# Designing a Helical Binder for a Peroxiredoxin: A Walk Along the Interface

The target is a peroxiredoxin from Pseudomonadota; the sequence shown may be a single domain of it.

Target sequence: MADKLAIMLLTVDPDHPHVCGTPFFQAAAAAAMDVEVEIYFASRSVRLLIKGVAEDIFPSDNRTKSVYGFMKDASELGVKFFACGGAMEPCDVTQEELVPECTGIAGAATFVTRVMDDDWKTITY

Starting binder, 63 residues: HSSFADFFEQLLEAAMKSPKASEKALQILFNMFMDFMYENGEIDEEDAAEMREEFEEALRRRN

Modelled complex:
Amino acid sequence: MADKLAIMLLTVDPDHPHVCGTPFFQAAAAAAMDVEVEIYFASRSVRLLIKGVAEDIFPSDNRTKSVYGFMKDASELGVKFFACGGAMEPCDVTQEELVPECTGIAGAATFVTRVMDDDWKTITY
Amino acid sequence: HSSFADFFEQLLEAAMKSPKASEKALQILFNMFMDFMYENGEIDEEDAAEMREEFEEALRRRN
Repeated sequence: MADKLAIMLLTVDPDHPHVCGTPFFQAAAAAAMDVEVEIYFASRSVRLLIKGVAEDIFPSDNRTKSVYGFMKDASELGVKFFACGGAMEPCDVTQEELVPECTGIAGAATFVTRVMDDDWKTITY
Repeated sequence: HSSFADFFEQLLEAAMKSPKASEKALQILFNMFMDFMYENGEIDEEDAAEMREEFEEALRRRN
């Protein structure tokens, strides 16, 4: 049986670049082990999906690899990114502004559906 | 010692032990780990060469 992992990001956002690497590495590791992985960007975390934003922030002061670099690596391993629709208007974000690695917009009930589904494990950051 | 470096290394080790992980997926994950180590200033070029050699040997032992 394939394992399934859904990750909710609430506090991992562009104003706190030092914490933005961990969720994507963890997601990538799970995907490398053939786990189906979804990441839901809610609250201020949705700003990480805006074109240009994550590519200009770095987890460390050495600035050798952007947060977007980690996001792209996770996406290459099959990790799917969803913008939570309820977060887009408060953050002044439109669908056209989202990076191509974004799979789509998730409705309010989608993550709750994962939490209630015995086939899914969930983590919230 | 960075606690994130230890955590990421443990995740890579878990993936290396998984029979479901493809060689391609492990290479991508390893490159992410190396990029993280460079980003945090934890390794130099000589360290990176040693780690790549160890990774290649670990891949051969999986087969």

Both the structures and the binding effects described here come from computation, not from measurement.

## Helix 1 beside Thr22 and Phe25

The first design carries p.Phe7Met/p.Phe8Tyr, two neighboring mutations on the binder's helix 1. In the starting binder, Phe7 only grazes the target's Thr22 and Gln26, while Phe8 sits firmly against the target's Thr22 and Phe25. Variant p.Phe7Met/p.Phe8Tyr, scored against the target: no predicted change in affinity. The starting binder therefore remains the working design. Met7 makes the same light contacts as Phe7. Tyr8 keeps both of Phe8's neighbors and adds hydrogen bonds to Thr22, to its side chain and its backbone. The extra polar contact probably does little more than offset the cost of burying a hydroxyl group.

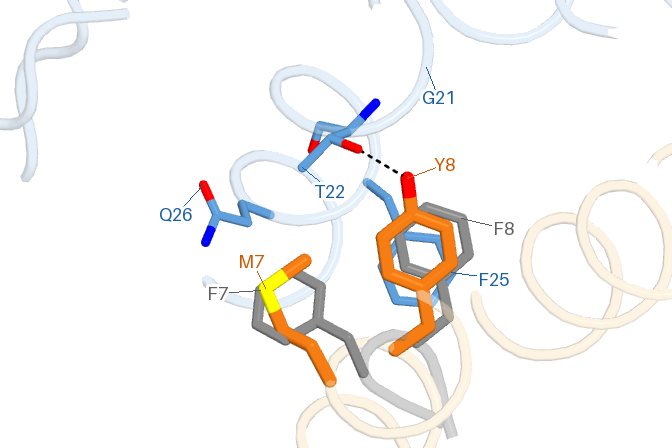
Close-up of p.Phe7Met/p.Phe8Tyr near target residues Thr22, Phe25 and Gln26, with the old side chains in gray, the new ones in orange and the target in blue. Throughout, dashed lines are the polar contacts of just the one model drawn; the description keeps to bonds found in a majority of the models.

## The loop facing Asp34

The next design changes the loop between the binder's two helices with p.Lys20Arg. Lys20 rests against the target's Asp34. Variant p.Lys20Arg is annotated as affinity-preserving, by prediction, and the working design stays as it was. Arg20 still packs on Asp34 and now forms salt bridges with the target's Asp3 and Asp34, plus a hydrogen bond to the backbone of Asp34. Both side chains are positively charged, so both suit this acidic patch. The added contacts may simply be too exposed to water to count for much.

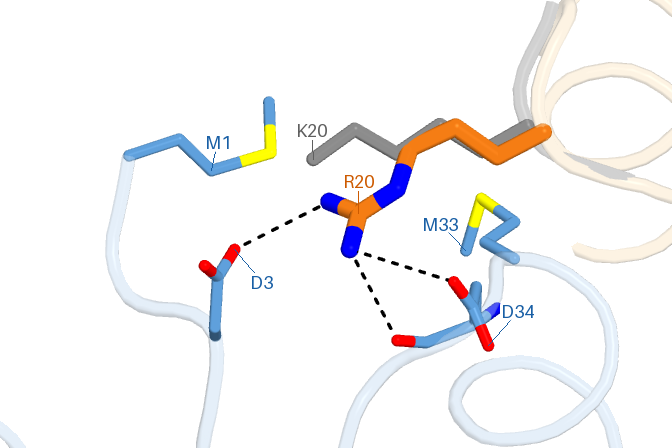
Close-up of p.Lys20Arg near target residues Asp3, Met33 and Asp34.

The same loop position changes again in p.Phe7Leu/p.Lys20Leu, together with helix 1. As before, Phe7 touches Thr22 and Gln26 lightly, and Lys20 packs on Asp34. Placed in the working design, p.Phe7Leu/p.Lys20Leu is predicted to shift binding to the target unfavorably, so it is not carried forward. Leu7 has no steady contact with the target, although the binder's Phe4 now reaches Thr22. Leu20 still packs on Asp34 but brings no charge to it. Losing that positive charge beside an acid is a plausible cause, but the loss of Phe7 may contribute too.

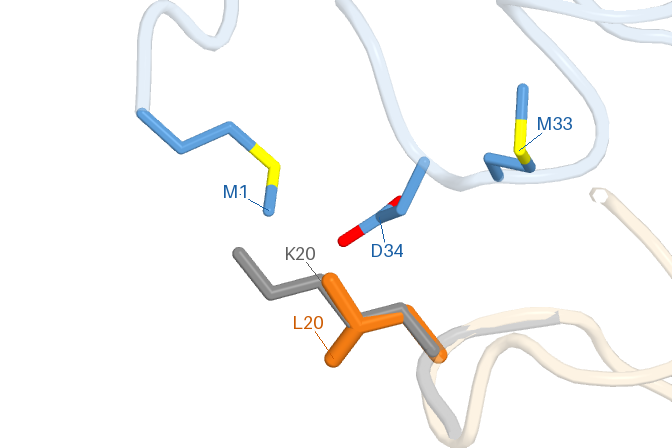
Close-up of p.Lys20Leu, from the design that also carries p.Phe7Leu, near target residues Met33 and Asp34.

## Helix 2 from Ile28 to Glu39

Attention moves to the binder's second helix with p.Ile28Asp/p.Glu39Ala. Ile28 packs on the target's Glu76 and Leu77. Farther along, Glu39 packs on Thr64 and Lys65, and its side chain hydrogen-bonds to Ser60 and Thr64 and to the backbone of Thr64 and Lys65. Its own backbone also bonds to Ser60. The interface with the target after p.Ile28Asp/p.Glu39Ala is, by prediction, plausibly as stable as before, and the working design does not change. Asp28 keeps only Leu77, and Ala39 keeps only the backbone hydrogen bond to Ser60. The binder's Leu29 gains contact with the target's Ala32. That one gain hardly seems to balance the lost contacts, so the contacts leave this result unexplained.

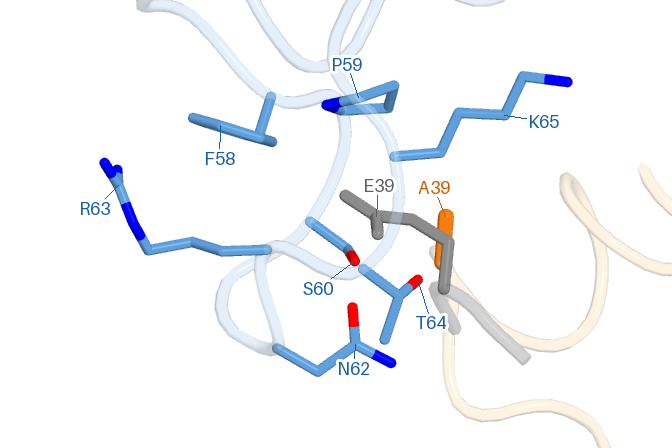
Close-up of p.Glu39Ala, from the design that also carries p.Ile28Asp, near target residues Ser60, Thr64 and Lys65.

Position 28 changes once more in p.Ile28Arg/p.Asp35Val. Ile28 packs on Glu76 and Leu77, while Asp35 packs on the target's Lys65 and forms a salt bridge with it, despite lying close to the like-charged Asp73. Entry type: variant. Change: p.Ile28Arg/p.Asp35Val. Predicted verdict: destabilizing for binding. The working design holds. Arg28 gains salt bridges with the target's Asp73 and Glu76 and packs on both, as well as on Leu77. Val35 still touches Lys65 but cannot pair with its charge. Loss of that ion pair may outweigh the new ones, though the two mutations are not separated here.

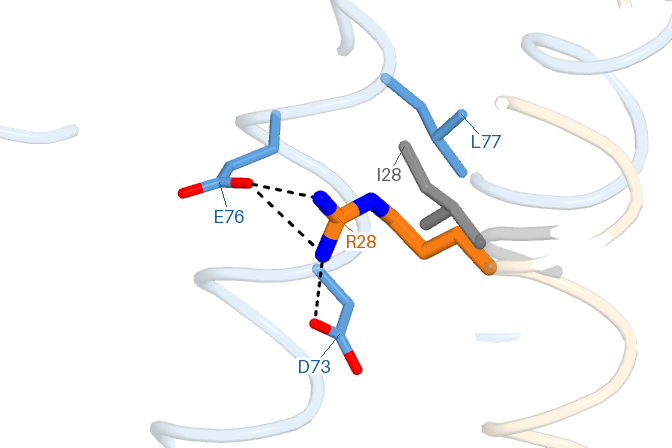
Close-up of p.Ile28Arg, from the design that also carries p.Asp35Val, near target residues Asp73, Glu76 and Leu77.

## Around Met33 and Asp34

The design p.Ala15Lys/p.Lys20Arg pairs a helix 1 mutation with the arginine already seen in the loop. Ala15 is a small residue packed on the target's Met33, and Lys20 lies on Asp34. The predicted effect of p.Ala15Lys/p.Lys20Arg on binding, judged against the working design, is a large reduction, and the design is set aside. The modelled complex is too uncertain for its new contacts to be read. Since p.Lys20Arg alone is predicted to be neutral, suspicion falls on Lys15: a long, charged side chain is a poor match for a spot where alanine meets methionine.

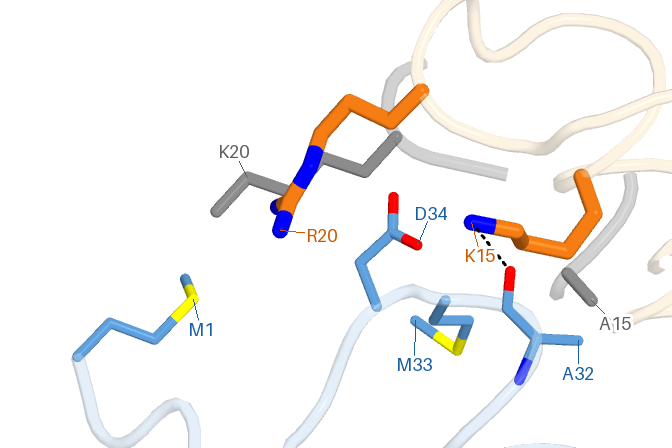
Close-up of p.Ala15Lys/p.Lys20Arg near target residues Ala32, Met33 and Asp34.

Ser18, in the binder's loop, also packs on Met33, and the next design replaces it through p.Ser18Trp. Variant p.Ser18Trp, scored against the target: a predicted loss in affinity. The working design is kept. No reliable placement emerges for Trp18, so its contacts cannot be described. The likeliest reason is size, as tryptophan is far bulkier than the serine it replaces.

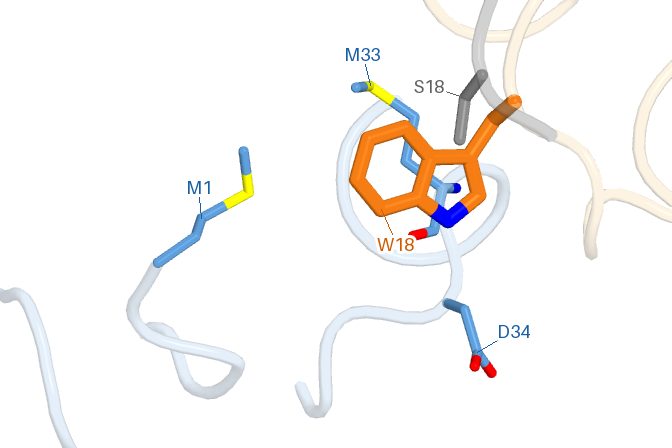
Close-up of p.Ser18Trp near target residues Met33 and Asp34.

## The middle of helix 2

Two positions one helical turn apart change in p.Ile28Met/p.Met32Thr. Ile28 packs on Glu76 and Leu77; Met32 packs on the target's Phe25, Ala28 and Asp73. Variant p.Ile28Met/p.Met32Thr is annotated as affinity-lowering, again a prediction, and the working design is unchanged. The model does not settle on a binding arrangement, so there are no new contacts to compare. Thr32 is smaller and more polar than methionine, which probably suits the neighborhood of Phe25 less well, but Met28 could share the blame.

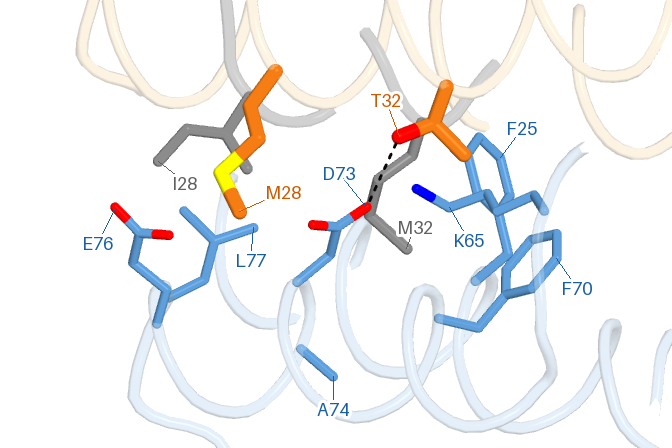
Close-up of p.Ile28Met/p.Met32Thr near target residues Phe25, Asp73, Glu76 and Leu77.

Next, p.Ile28Tyr tests position 28 by itself, again starting from an isoleucine that packs on Glu76 and Leu77. Placed in the working design, p.Ile28Tyr is predicted to shift binding to the target unfavorably, and it goes no further. Here too the computed pose is not dependable enough to show what Tyr28 touches. A larger ring with a polar hydroxyl may fit poorly where the compact isoleucine sits.

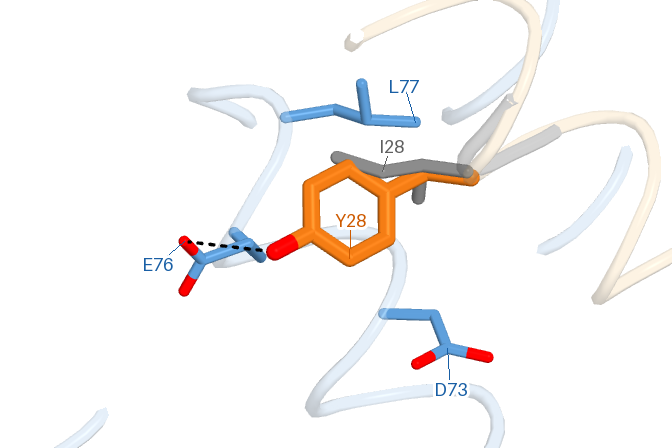
Close-up of p.Ile28Tyr near target residues Asp73, Glu76 and Leu77.

## Aromatic contacts at positions 32 and 36

The design p.Lys20Arg/p.Met32Phe combines the loop arginine with a new aromatic residue on helix 2. Lys20 packs on Asp34, and Met32 on Phe25, Ala28 and Asp73. The interface with the target after p.Lys20Arg/p.Met32Phe is, by prediction, plausibly more stable, and this becomes the working design. Phe32 keeps Met32's neighbors and adds the target's Phe24 and Phe70. Arg20 packs on Asp34 and forms a salt bridge with it. Nearby, the binder's Leu29 reaches Ala32, and its Phe36 reaches Gly21 and Pro59, while Glu39 no longer packs on Thr64. Because p.Lys20Arg alone is neutral in this same background, the broad aromatic surface of Phe32 is the likelier source of the gain, unless the two mutations act together.

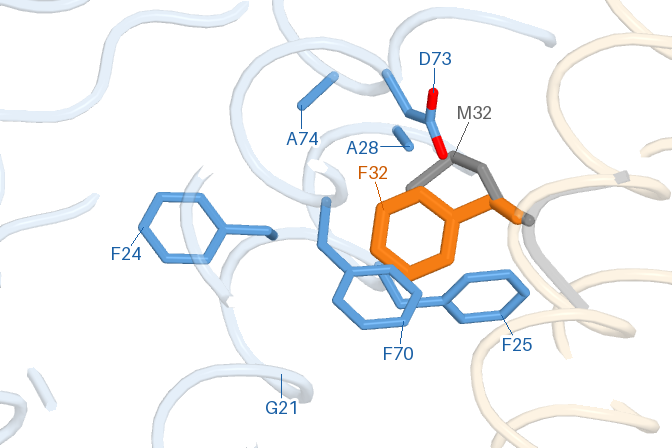
Close-up of p.Met32Phe, from the design that also carries p.Lys20Arg, near target residues Phe24, Phe25, Ala28 and Phe70.

One turn farther along the helix, Phe36 now packs on Gly21, Pro59 and Phe70. It changes in p.Ser18Met/p.Phe36Val, along with Ser18, which packs on Met33. Entry type: variant. Change: p.Ser18Met/p.Phe36Val. Predicted verdict: strongly destabilizing for binding. The working design stays in place. Neither new side chain can be located with confidence. Valine offers much less surface than phenylalanine, which would weaken a greasy contact, but the larger Met18 may also do harm.

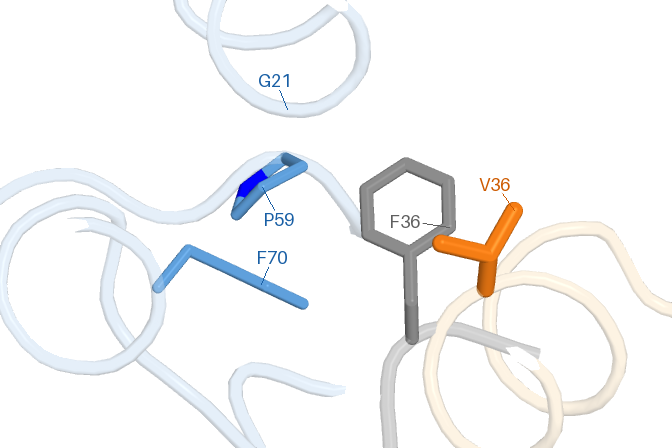
Close-up of p.Phe36Val, from the design that also carries p.Ser18Met, near target residues Gly21, Pro59 and Phe70.

## Position 12, away from the target

Leu12 lies on helix 1 and has no steady contact with the target. The design p.Leu12Met changes it alone. The predicted effect of p.Leu12Met on binding, judged against the working design, is an improvement, and the mutation is carried forward. Met12 does not touch the target either. Elsewhere, the binder's Leu29 gains Leu77 and its Glu39 gains Phe70, while Leu11 loses Ala29. The benefit may be indirect, but these small shifts do not establish how it arises.

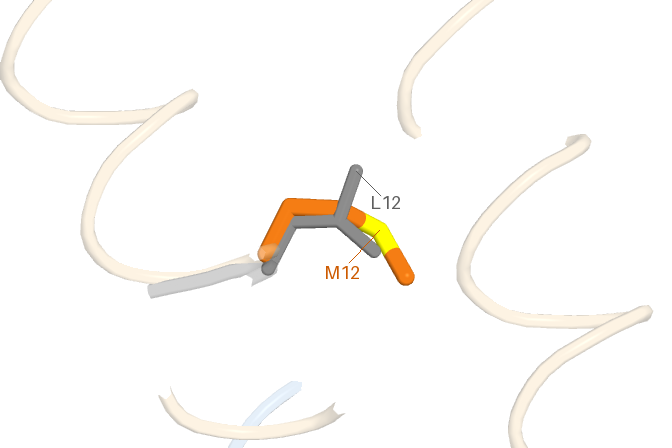
Close-up of p.Leu12Met, with no target residue near enough to be drawn.

## Glu39 and the Ser60 to Lys65 loop

In the new working design, Glu39 packs on the target's Pro59, Ser60, Arg63 and Phe70. Its side chain hydrogen-bonds to Ser60 and Thr64 and to the backbone of Ser60, Arg63, Thr64 and Lys65, while its own backbone bonds to Ser60 and Asn62. The design p.Glu39Ala removes this side chain alone. Variant p.Glu39Ala, scored against the target: a large predicted loss in affinity. The working design is retained. Ala39 keeps only the backbone bonds to Ser60 and Asn62. The binder's Tyr38 gains a backbone bond to Asn62, and Phe36 loses Pro59. Losing so many side-chain hydrogen bonds, along with a negative charge near Arg63 and Lys65, is a reasonable explanation.

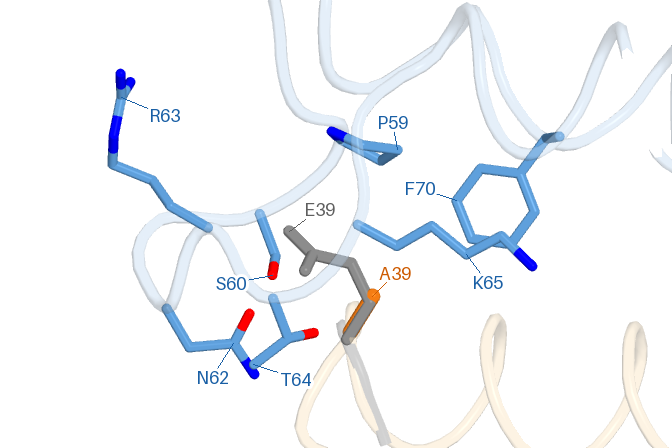
Close-up of p.Glu39Ala near target residues Ser60, Arg63, Thr64 and Lys65.

The same alanine returns in p.Phe33Leu/p.Glu39Ala. Phe33 packs on the target's Phe25, and Glu39 has the full set of contacts just described. Variant p.Phe33Leu/p.Glu39Ala is annotated as strongly affinity-lowering, by prediction, and is not adopted. Leu33 still packs on Phe25, and Ala39 again has only its backbone bonds. Contacts from Leu11 to Gln26 and from Leu29 to Leu77 disappear. The loss of Glu39 could account for the outcome, as it does comparable harm alone; the effect of Leu33 remains unknown.

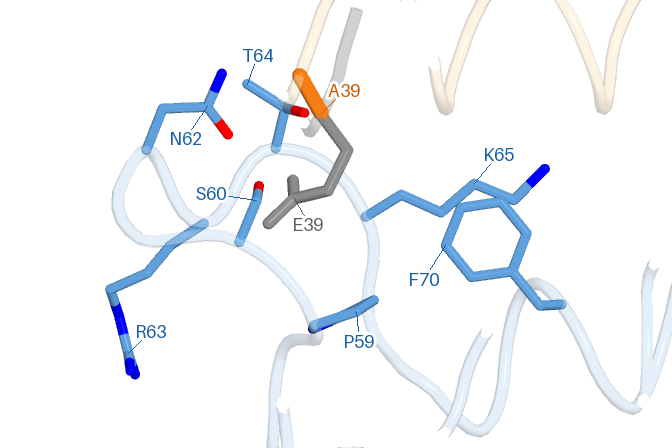
Close-up of p.Glu39Ala, from the design that also carries p.Phe33Leu, near target residues Ser60, Arg63, Thr64 and Lys65.

## Positions 8 and 25

The design p.Phe8Ile/p.Ala25Asn changes one residue on each helix. Phe8 packs on Thr22 and Phe25, and Ala25, near the start of helix 2, packs on the target's Ala32. Placed in the working design, p.Phe8Ile/p.Ala25Asn is predicted to shift binding to the target favorably, and both mutations enter the working design. Ile8 keeps Phe25 but gives up Thr22, which Phe7 and Phe36 now touch. Asn25 keeps Ala32 and adds Leu77. Phe32 also gains the target's Ala74, while Asp35 loses Phe70. The added contacts may help, but neither mutation is tested alone, so the credit cannot be divided.

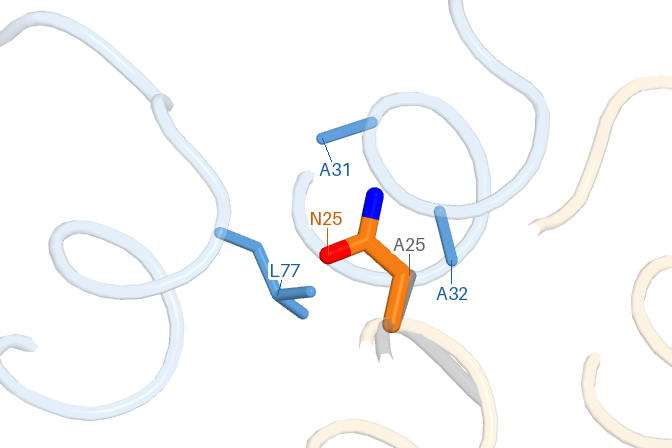
Close-up of p.Ala25Asn, from the design that also carries p.Phe8Ile, near target residues Ala32 and Leu77.

## Position 14 and the end of helix 2

Ala14, on helix 1, just brushes the target's Met33. It changes in p.Ala14Met/p.Glu39Ala, together with Glu39 and its network around Ser60 to Lys65. The interface with the target after p.Ala14Met/p.Glu39Ala is, by prediction, plausibly less stable, and the working design stands. Met14 packs properly on Met33, yet Ala39 is again left with backbone bonds to Ser60 and Asn62. Tyr38 gains a backbone bond to Asn62, and Phe36 loses Pro59. One more hydrophobic contact probably cannot replace the polar ones lost with Glu39.

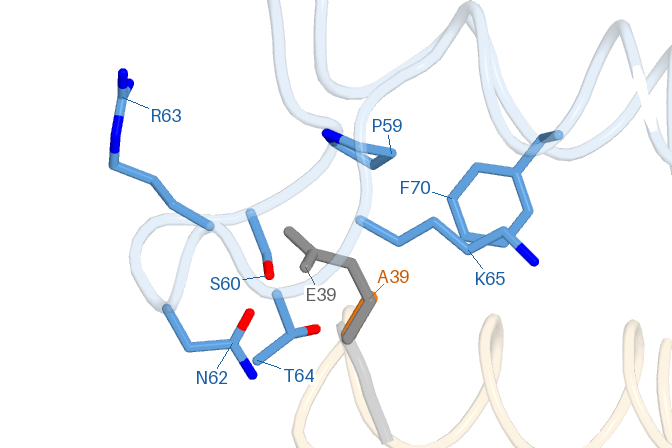
Close-up of p.Glu39Ala, from the design that also carries p.Ala14Met, near target residues Ser60, Arg63, Thr64 and Lys65.

Met14 appears again in p.Ala14Met/p.Asn40Leu. Ala14 brushes Met33, and Asn40 lightly touches the target's Pro59, Ser60 and Asn62. Entry type: variant. Change: p.Ala14Met/p.Asn40Leu. Predicted verdict: neutral for binding. Neither mutation is carried forward. Met14 packs on Met33, and Phe7 gains Gln26. Leu40 barely reaches Asn62, while contacts from Phe32 to Ala74, Phe36 to Pro59 and Glu39 to Phe70 are lost. Gains and losses may roughly cancel.

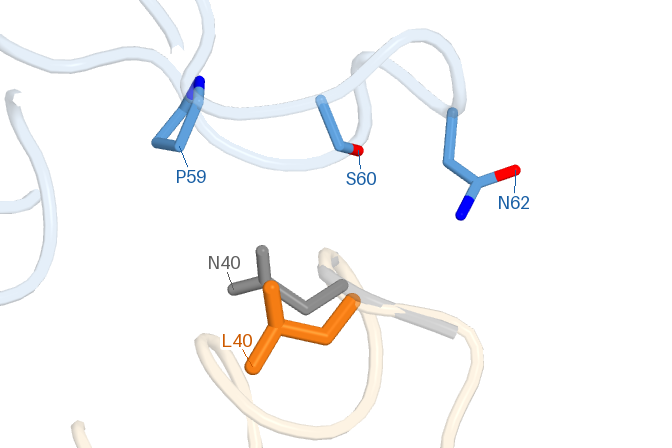
Close-up of p.Asn40Leu, from the design that also carries p.Ala14Met, near target residues Pro59, Ser60 and Asn62.

## Charge along helix 2

Position 28 changes alone in p.Ile28Lys, where Ile28 still packs on Glu76 and Leu77. The predicted effect of p.Ile28Lys on binding, judged against the working design, is neutral, so isoleucine stays. Lys28 packs on Leu77, and its side chain hydrogen-bonds to the backbone of Glu76. That polar contact may make up for the hydrophobic surface given up.

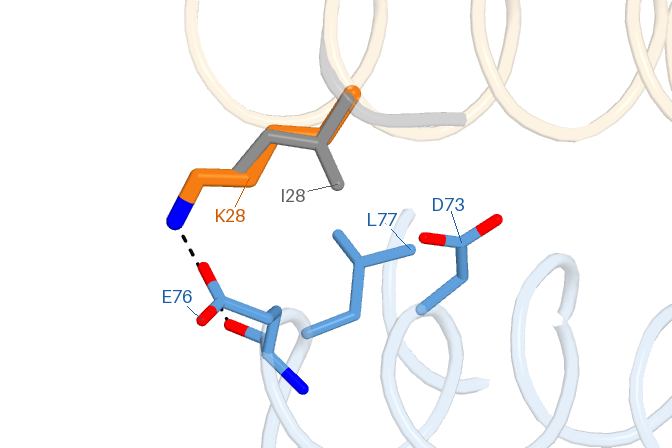
Close-up of p.Ile28Lys near target residues Asp73, Glu76 and Leu77.

The last design, p.Asp35Asn/p.Glu39Lys, alters two acids on helix 2. Asp35 packs on Lys65 and forms a salt bridge with it, and Glu39 holds its hydrogen-bond network. Variant p.Asp35Asn/p.Glu39Lys, scored against the target: a large predicted loss in affinity. The working design is unchanged. No trustworthy pose shows where the new side chains go. Asn35 has no charge to pair with Lys65, and Lys39 brings a positive charge toward Arg63 and Lys65, so charge is a likely cause, with the two shares unresolved.

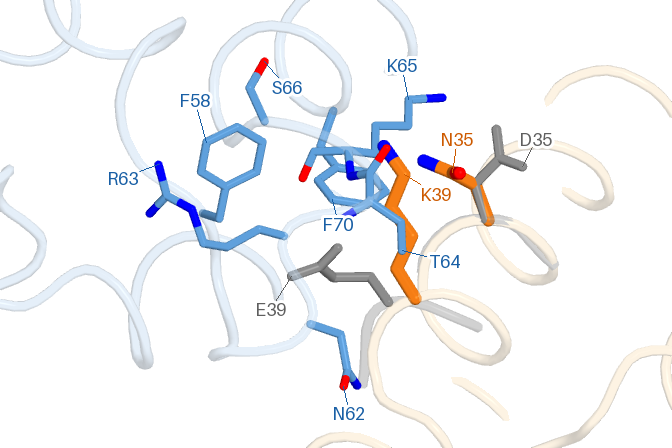
Close-up of p.Asp35Asn/p.Glu39Lys, laid onto the earlier design's pose, near target residues Arg63, Thr64 and Lys65.

## The final binder

The best design overall is the working design that follows p.Phe8Ile/p.Ala25Asn. It differs from the starting binder by p.Phe8Ile, p.Leu12Met, p.Lys20Arg, p.Ala25Asn and p.Met32Phe, and its predicted binding is far better.

Final binder: HSSFADFIEQLMEAAMKSPRASEKNLQILFNFFMDFMYENGEIDEEDAAEMREEFEEALRRRN

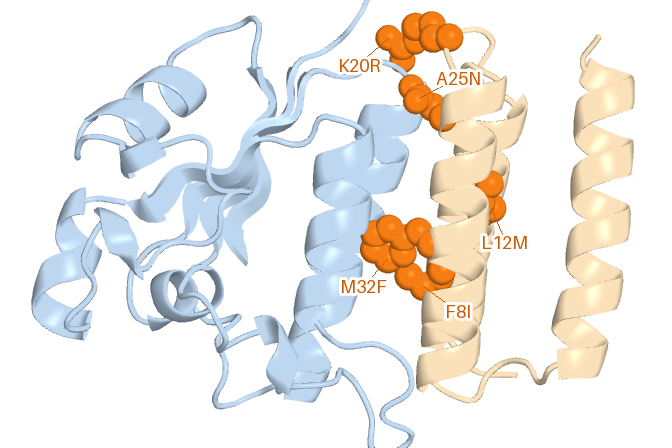
The whole final complex, with the target in pale blue, the binder in pale orange and the side chains that differ from the start as orange spheres.

## What this target wants from a binder

The predictions favor a hydrophobic center on helix 2. Binder Phe32 and Phe36 cover a surface that includes target Phe25 and Phe70, with Leu29 beside them. A large aromatic side chain looks best at 32, and trimming 36 looks risky, although both positions were changed only alongside others.

At the end of helix 2, the clearest need is Glu39, whose side chain binds the target's Ser60 to Lys65 loop. Removing it alone is predicted to be very costly in the improved binder, though an earlier paired design tolerated the loss. Asp35 appears useful opposite Lys65, but it was never tested alone.

In the loop, a positive residue at 20 suits Asp34, and lysine and arginine look equivalent there. Next to Met33, small residues seem safest at 15 and 18: tryptophan at 18 is predicted to hurt, and lysine at 15 is the probable culprit in its pair. Position 28 accepts isoleucine or lysine, but tyrosine is best avoided. Asn25 and Ile8 are favored only as a pair, and Met12 helps for reasons the contacts do not reveal, a reminder that residues away from the target can matter too.